Target, mechanosensory abnormality protein 6 (MEC-6) of Caenorhabditis elegans: DLNKRVYNHTPGPCRVLTDNYKGTAGMTYVESQKRVYITLGYGRAHDLKTKTGIAFYKTNRTDGRSQQEMYDLIEMTINWNGYEYKKEFIPTGIDSYSSSNGRVLLYVINAHPNHQCIHFFQIVESSKLNHRKAICDPSFSSLQDIAVVGPDRLFVTNMAAFGRGWAQILEFSLQTGQGAVYYYDGSKLSTAASSLIAPTGIGYDAKRRILYVGSMIRESIFAYKVAKDTTLELLYEMMLLTSPIGVFVESKTGDIWIAAHPVIHESAWHYTHPENQNIHSPSQILRIRIQEEGNSWVTTEPYANDGATISASSSVVFTDEQMLIGSSFGRLLHCDLTHSYIT

Starting nanobody (VHH): QVQLQESGGGLVQPGGSLRLSCAASGFTFSSYWMNWVRQAPGEGREWVSSITQSGDEKYYADSVKGRFTIARDNVKNTLYLLMDSLKSDDTAVYYCARDRWSEGYEEFDYWGQGTQVTVSS

Backbone model:
């Protein structure tokens, strides 16, 4: 049965910004700098030959750069400040906090299969990060994504309790709820939600104090109210009928952008064979607008591809009529939305 | 001992321009972010602008964006604020402040004495 064919469409002209990295797993937008920060190298870092790092894309199209320079990625230099890091850095989930006077903090998941941490960085120059600290809790078995709610205050998703590999496959096959959302308050880590089924992407709407958490297996986004004491109250479930992996929330509108895998078994196969560049899985981007009354939402699909251009999209950012799509397994796609008649 | 001395303030008509300077001594100037902060009569302090150690990034409050330019000269250990299209609302004492951001703290630890800027017809 071939009923699952994905029809390719784009919201406007698109181009591939990088083909040099084995993955572009996570992205975060820093409005004060007009930059998208991108984690590079996930998906193939296990071969030890894969270059990893953090780079940024400059979103300001009127800053005087040439046409060629407008699409450049600029790699960050990391000053680890003497932190003895004995395992490889495999950056995946990323989020940021910006203060009113230009100070920016970055929070990055190291998704090393045996030693997962959250690294805290400060941006001290245009392309330089200073490492501040790391949190490497034993409960971190399969960290996926971060949502920042204040300086050094964040939620993080842990997809499965049993780590990666065959134990994780068994956990999902039995449909057990061993995933969690953890909360870090600046000094201590606690459990904000537990017994979740494969939580993945996470995004925060600060104006509404709503935390959105994707569930890959349930094919849904869960909306939580974030109380002032940071406890979570489930408000509703948005069923997508596609597997959400990345969640991005627009700060101005509250619109929710989702990088999704519409054919989960092809994504799962790619996940078990991350080095194989001949495996393709469809990539899908959804945009959700919550209605003013809060009791309904409208979903659109700005992008879909059968996987030939970018396989198994894992992250999305939208700003300034530009959309960036990342994948844990390769490539970074940029699309303009300015040519679409569709609204 | 850390010293910051502002200069270049004065009386100017609306629409005019001024250039403020802040001479720094007693510390490695190029190792710190620097800021301009202003205080109007009877008001609290208002952050105006920030600049990174090398000057490769500059940040402005919305109220001054497009009219003010921050700059630094790390050879002369001097911070500048170029103010154009001045309005009466810009009347304030302008302070130069050293930022502890490169040390990991979100605070200003040393301040100059301030220079008065008055915009009136």
């Amino acid at each position: 049965d071939l009923n699952k064919r994905v029809y390719n469409h784009t919201p406007g002209p698109c181009r591939v910004l990088t083909d040099n990295y084995k993955g572009t797993a996570g992205m975060t937008y820093v409005e004060s700098q007009k930059r998208v920060y991108i984690t590079l190298g996930y998906g193939r870092a296990h071969d030890l030959k894969t270059k990893t790092g953090i780079a940024f894309y400059k979103t300001n199209r009127t800053d005087g750069r040439s046409q060629q320079e407008m699409y450049d990625l600029i790699e960050m230099t990391i000053n680890w400040n003497g932190y003895e890091y004995k395992k490889e850095f495999i950056p995946t989930g990323i989020d940021s906090y910006s203060s009113s006077n230009g100070r920016v903090l970055l929070y990055v998941i190291n998704a090393h299969p045996n030693h997962q941490c959250i690294h805290f960085f400060q941006i001290v120059e245009s392309s330089k990060l200073n490492h501040r600290k790391a949190i490497c809790d034993p409960s971190f078995s399969s960290l996926q994504d971060i949502a920042v709610v204040g300086p050094d205050r964040l939620f993080v998703t842990n997809m499965a309790a049993f780590g990666r590999g065959w134990a994780q496959i068994l956990e999902f096959s039995l449909q057990t709820g061993q995933g969690a959302v953890y909360y870090y308050d600046g000094s201590k880590l606690s459990t904000a939600a537990s017994s979740l089924i494969a939580p993945t992407g996470i995004g925060y709407d600060a104006k509404r104090r709503i935390l959105y958490v994707g569930s890959m297996i349930r094919e849904s986004i869960f909306a939580y109210k974030v109380a002032k004491d940071t406890t979570l109250e489930l408000l509703y479930e948005m069923m997508l009928l596609t597997s959400p992996i990345g969640v991005f929330v627009e700060s101005k509108t509250g619109d929710i952008w989702i990088a999704a895998h519409p054919v989960i078994h092809e994504s799962a196969w790619h996940y078990t064979h991350p080095e194989n560049q001949n495996i393709h899985s469809p990539s899908q981007i959804l945009r959700i607008r919550i209605q003013e009354e809060g009791n309904s939402w409208v979903t659109t699909e700005p992008y879909a591809n059968d996987g030939a251009t970018i396989s198994a999209s894992s992250s999305v950012v939208f700003t300034d009529e530009q959309m960036l799509i990342g994948s844990s397994f390769g490539r970074l796609l940029h699309c303009d939305l300015t040519h679409s008649y569709i609204t | 001992q850390v010293q910051l001395q502002e200069s270049g303030g004065g009386l100017v008509q609306p629409g005019g321009s001024l250039r403020l300077s802040c001479a720094a001594s007693g510390f490695t100037f190029s190792s710190y972010w620097m800021n301009w902060v202003r205080q109007a009569p009877g008001e609290g302090r208002e952050w105006v602008s920030s600049i990174t150690q090398s000057g490769d990034e500059k940040y402005y409050a919305d109220s001054v964006k497009g009219r003010f330019t921050i700059a630094r000269d790390n050879v002369k250990n001097t911070l500048y604020l170029l103010m154009d299209s001045l309005k009466s609302d810009d009347t304030a004492v302008y302070y130069c402040a050293r930022d502890r951001w490169s040390e990991g703290y979100e605070e200003f630890d040393y301040w100059g004495q301030g220079t008065q800027v008055t915009v009136s017809s």

Numbering is sequential along each chain, not by an antibody scheme. The site centres on two stretches of target strand and loop, S99 to L105 and Q122 to S126. Binder D99 and E106, in CDR3, form salt bridges with target R103, while binder W33 and W101 hydrogen-bond to the backbone of target V124 and I123, respectively. CDR2 lies against target E125 and S126, and its E57 pairs with target R35. All structures and binding effects described here, however plausible, are computed rather than measured.

Versus the starting design, which is the initial baseline, the N35S/S102T/E106L mutant is predicted to be a much weaker binder. No reliable pose emerges. Leucine cannot keep the salt bridge from binder E106 to target R103, a plausible cause, although the three edits are not separated.

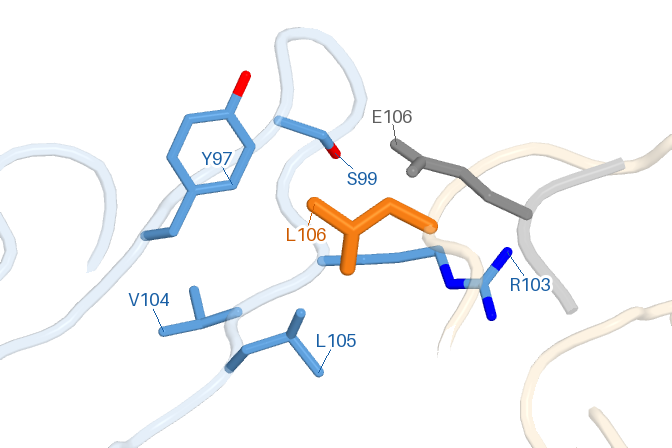
E106L near target S99, R103 and L105, with the old side chain gray, the new one orange and target residues blue. Only one of the repeated predictions is pictured each time, with dashes for its possible hydrogen bonds; some don't hold up in repeat predictions, and the text doesn't count them.

With S31N, predicted binding goes down sharply. The binding mode becomes uncertain, yet S31, in CDR1, has no persistent target contact to lose, so the contacts offer no explanation.

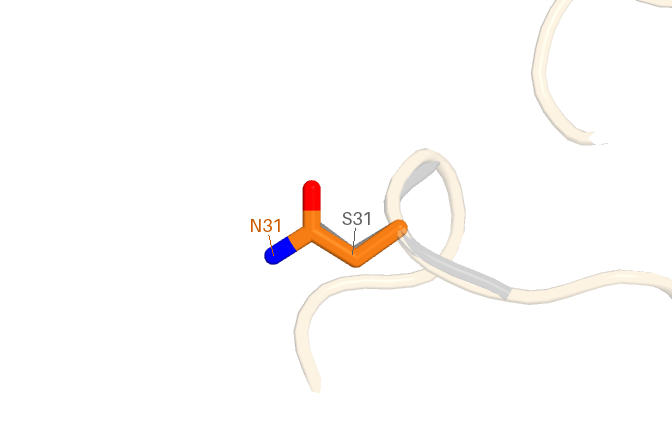
S31N, with the old binder superposed on the new pose.

The S50T/K65E/S102T mutant is set against the baseline, and its computed binding is far superior. In CDR3, S102 only grazes target N130, whereas T102 rests against target V124 and makes a backbone hydrogen bond to N130. Threonine's extra methyl group plausibly suits the nonpolar valine. In CDR2, T50 gives up the serine's hydrogen bond to the target N101 backbone, and framework position 65 has no lasting contact in either form. Elsewhere, binder W47 gains a hydrogen bond to N101, binder D56 gains packing against E125, and binder Y59 loses its bond to target Q33. All three edits enter the baseline and share the credit.

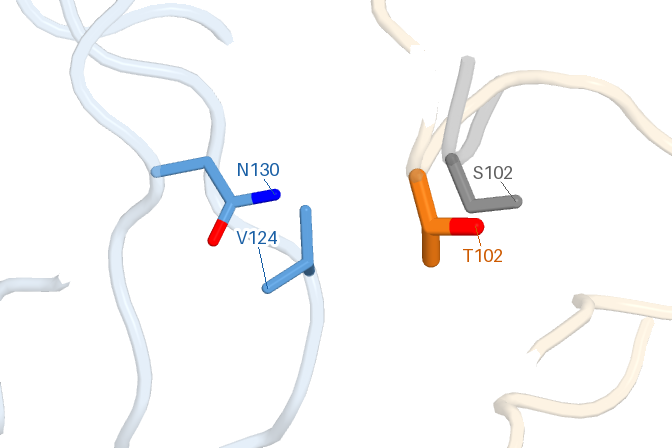
S102T beside target V124 and N130.

After N35S/E65K/R98K, the modelled affinity is much lower. The nanobody cannot be placed with confidence, although none of the replaced residues steadily touches the target. An indirect effect on the binding loops is possible.

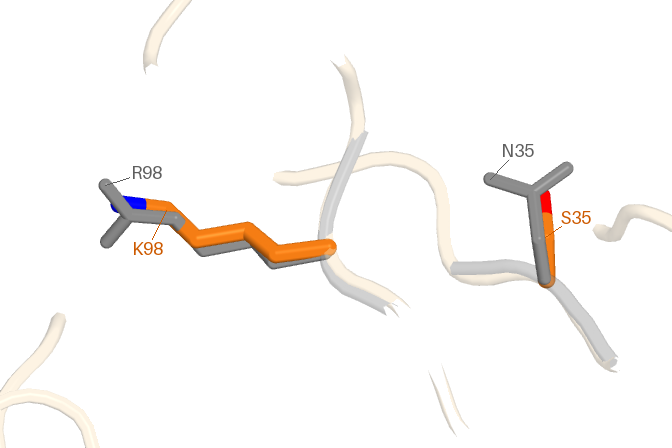
N35S and R98K, with the old binder superposed on the new pose.

The predicted change in binding for T50S/E65K is a large decrease. This mutant retains only S102T from the earlier trio and adopts a different pose, with S50 brushing target N101 and R103. T102 alone therefore appears insufficient: T50, E65 or both contribute despite little direct contact.

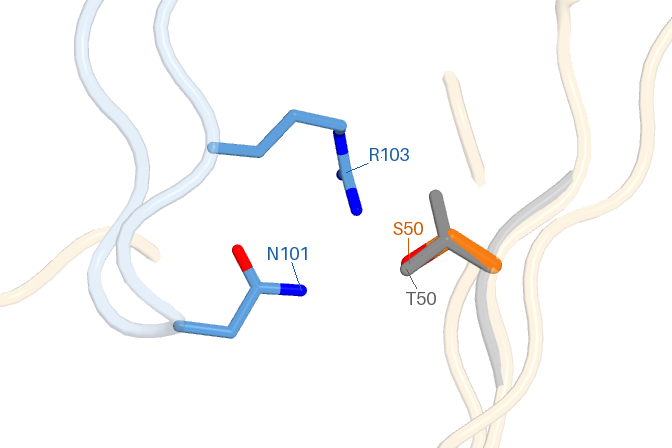
T50S near target N101 and R103, with the old binder superposed on the new pose.

With T50S/E106Y, the modelled association seems to deteriorate severely, and no dependable pose is found. Binder E106 lies against target R103 in the baseline, and a bulky, neutral tyrosine may suit that positive partner poorly. However, T50S also occurs in the preceding mutant, so the loss cannot be assigned to tyrosine alone.

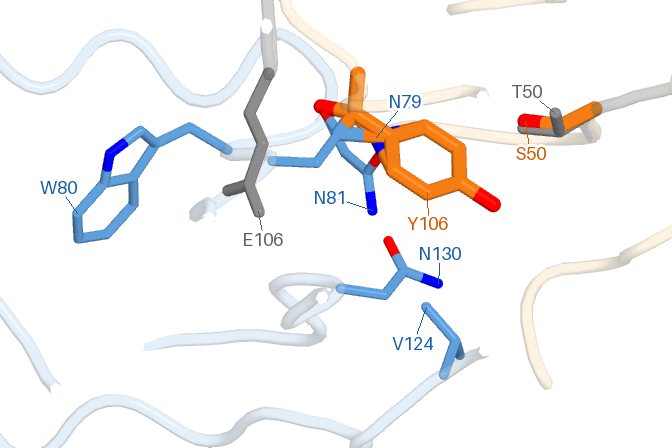
E106Y and T50S with target N79, W80, N81, V124 and N130, the old binder superposed on the new pose.

Versus the baseline, the N35S/E65K mutant is expected to be the stronger binder. Neither position steadily engages the target before or after, and binder W47 loses its hydrogen bond to target N101, so the contacts do not account for the gain. The comparison with N35S/E65K/R98K is more informative, because it isolates R98K as the damaging edit in that combination. Arginine at the base of CDR3 may support the loop in a way that lysine, despite its equal charge, cannot. The baseline now carries N35S/S50T/S102T, with K65 restored.

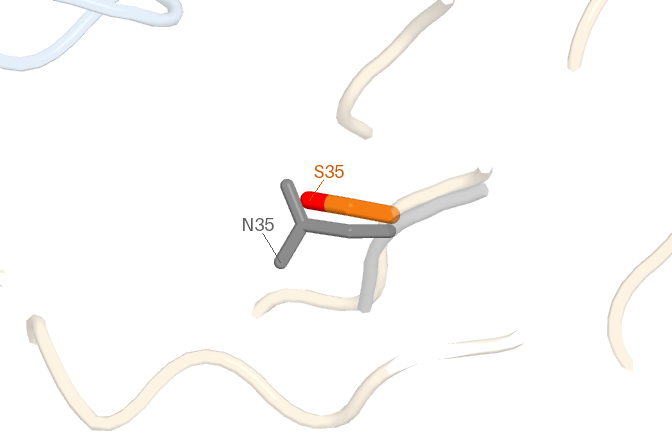
N35S in close-up, with no target residue near enough to be drawn.

With Y105K, predicted binding essentially stays put. Both side chains merely skim target Q122, which may be why this CDR3 position accepts such different chemistry. Binder E106 gains a hydrogen bond to the target S100 backbone, while binder T102 loses its bond to N130. The edit is not retained.

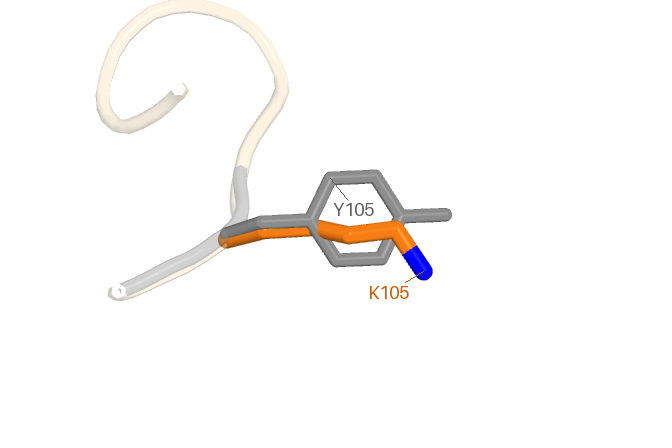
Y105K in close-up, with no target residue near enough to be drawn.

The Q53E mutant is compared with the baseline, and its computed binding is far inferior. Neutral Q53, in CDR2, sits against target E125. Glutamate keeps that contact but brings two negative charges together, in a loop that already holds D56 and E57. Binder D56 also loses its packing against target E125 and S126 and its hydrogen bond to the S126 backbone. Repulsion probably unsettles the loop, outweighing a new contact between binder W47 and target S100.

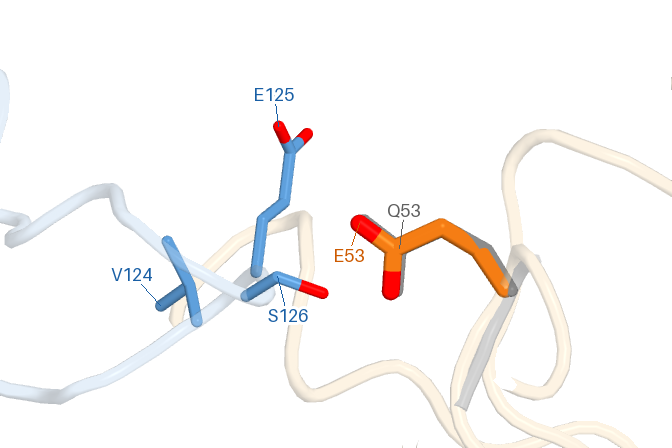
Q53E near target V124, E125 and S126, with the old binder superposed on the new pose.

After S31T/K65E/F108Y, the predicted affinity is slightly higher. F108, in CDR3, makes only glancing contact with target N101 and R103, whereas tyrosine, with its added hydroxyl, hydrogen-bonds to N101. Binder positions 31 and 65 still lack steady contacts. The new bond is a possible source of the small gain, but is not tested alone. All three edits are carried forward.

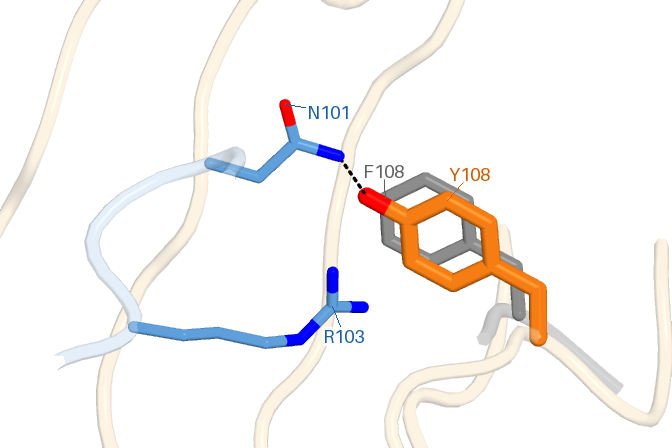
F108Y beside target N101 and R103.

The computed change in binding for K58T/Y108F is negligible. Binder position 58 has no lasting target contact with either residue. The hydrogen bond from Y108 to target N101 disappears, as do bonds from binder E106 to target S99 and S100, while binder W47 gains packing against S100. Those bonds thus seem dispensable in this combination, and the baseline is unchanged.

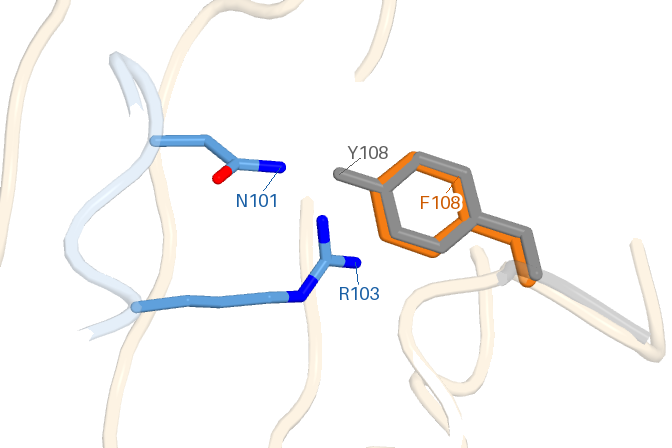
Y108F beside target N101 and R103.

With E107D, the modelled association seems to hold. Both acids lie at the fringe of target R103, so shortening the side chain preserves the charge and sacrifices no close contact. The baseline keeps E107.

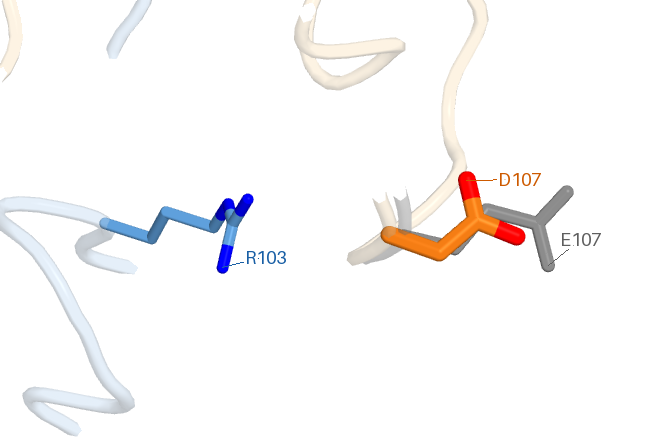
E107D beside target R103.

Versus the baseline, the T31S/E107D/Y108F mutant is predicted to be a slightly weaker binder. Contacts at binder positions 31 and 107 do not change, but the bond from Y108 to target N101 is lost. Binder E106 also loses a hydrogen bond to target S100 and its salt bridge with R103. Since E107D alone is tolerated, the small penalty may arise from the combination loosening this polar network.

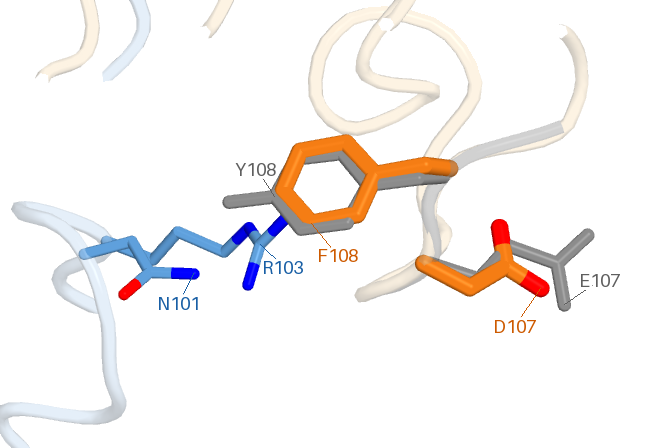
Y108F and E107D beside target N101 and R103.

With T31S/Y105F/Y108F, predicted binding stays about level. F105 skims target Q122 as tyrosine does, and F108 again lacks the bond to target N101. A hydrogen bond to target S126 passes from binder E57 to D56. Unlike the preceding mutant, this one leaves the E106 contacts intact, which may explain the difference and suggests that T31 and Y108 contribute modestly at most. These edits are not adopted.

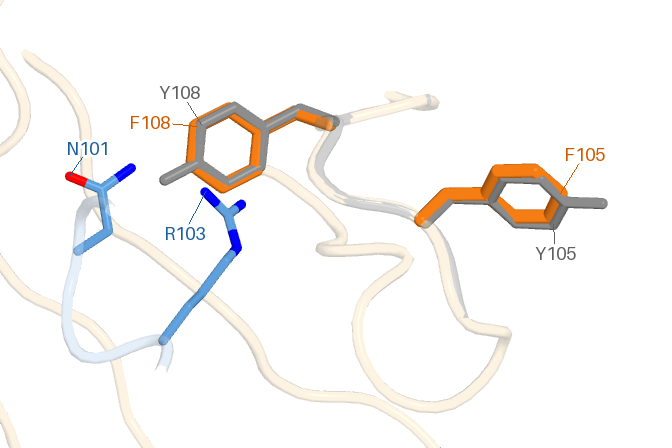
Y108F and Y105F, shown with target N101 and R103.

The best design overall is the starting nanobody with S31T/N35S/S50T/K65E/S102T/F108Y. Its interface is modelled with confidence, and it is predicted to bind far better than the start.

Final nanobody: QVQLQESGGGLVQPGGSLRLSCAASGFTFSTYWMSWVRQAPGEGREWVSTITQSGDEKYYADSVEGRFTIARDNVKNTLYLLMDSLKSDDTAVYYCARDRWTEGYEEYDYWGQGTQVTVSS

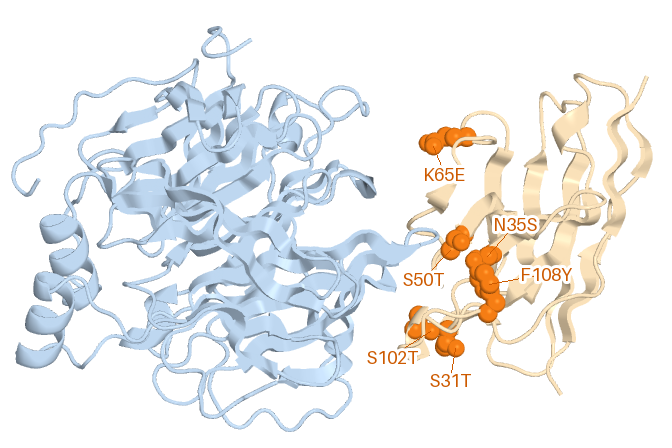
The final complex, with the target pale blue, the binder pale orange and side chains that differ from the start as orange spheres.

Against this target, the predictions favor a binder that combines aromatic packing with acidic partners for target R103 and R35. Binder W33 and W101 cover target R103 and V124 and hydrogen-bond to the strand backbone, flanked by W47 on target N101 and Y59 on target G102. Binder D99 and E106 pair with R103, and E57 with R35. Of these binder residues only E106 is varied, and never alone, so their roles are inferred mainly from the modelled structure. Threonine is favored at binder position 102, against V124, in company with T50. Position 53 is better served by neutral glutamine beside target E125, and tyrosine at 108 offers at most a small advantage at target N101. Positions 105 and 107 tolerate the substitutions tried.

The predictions argue against an added acid at binder position 53 and, less conclusively, against replacing E106 with leucine or tyrosine or returning T50 to serine. They also disfavor S31N and R98K, which show that a mild edit without any steady target contact can still sharply reduce modelled binding.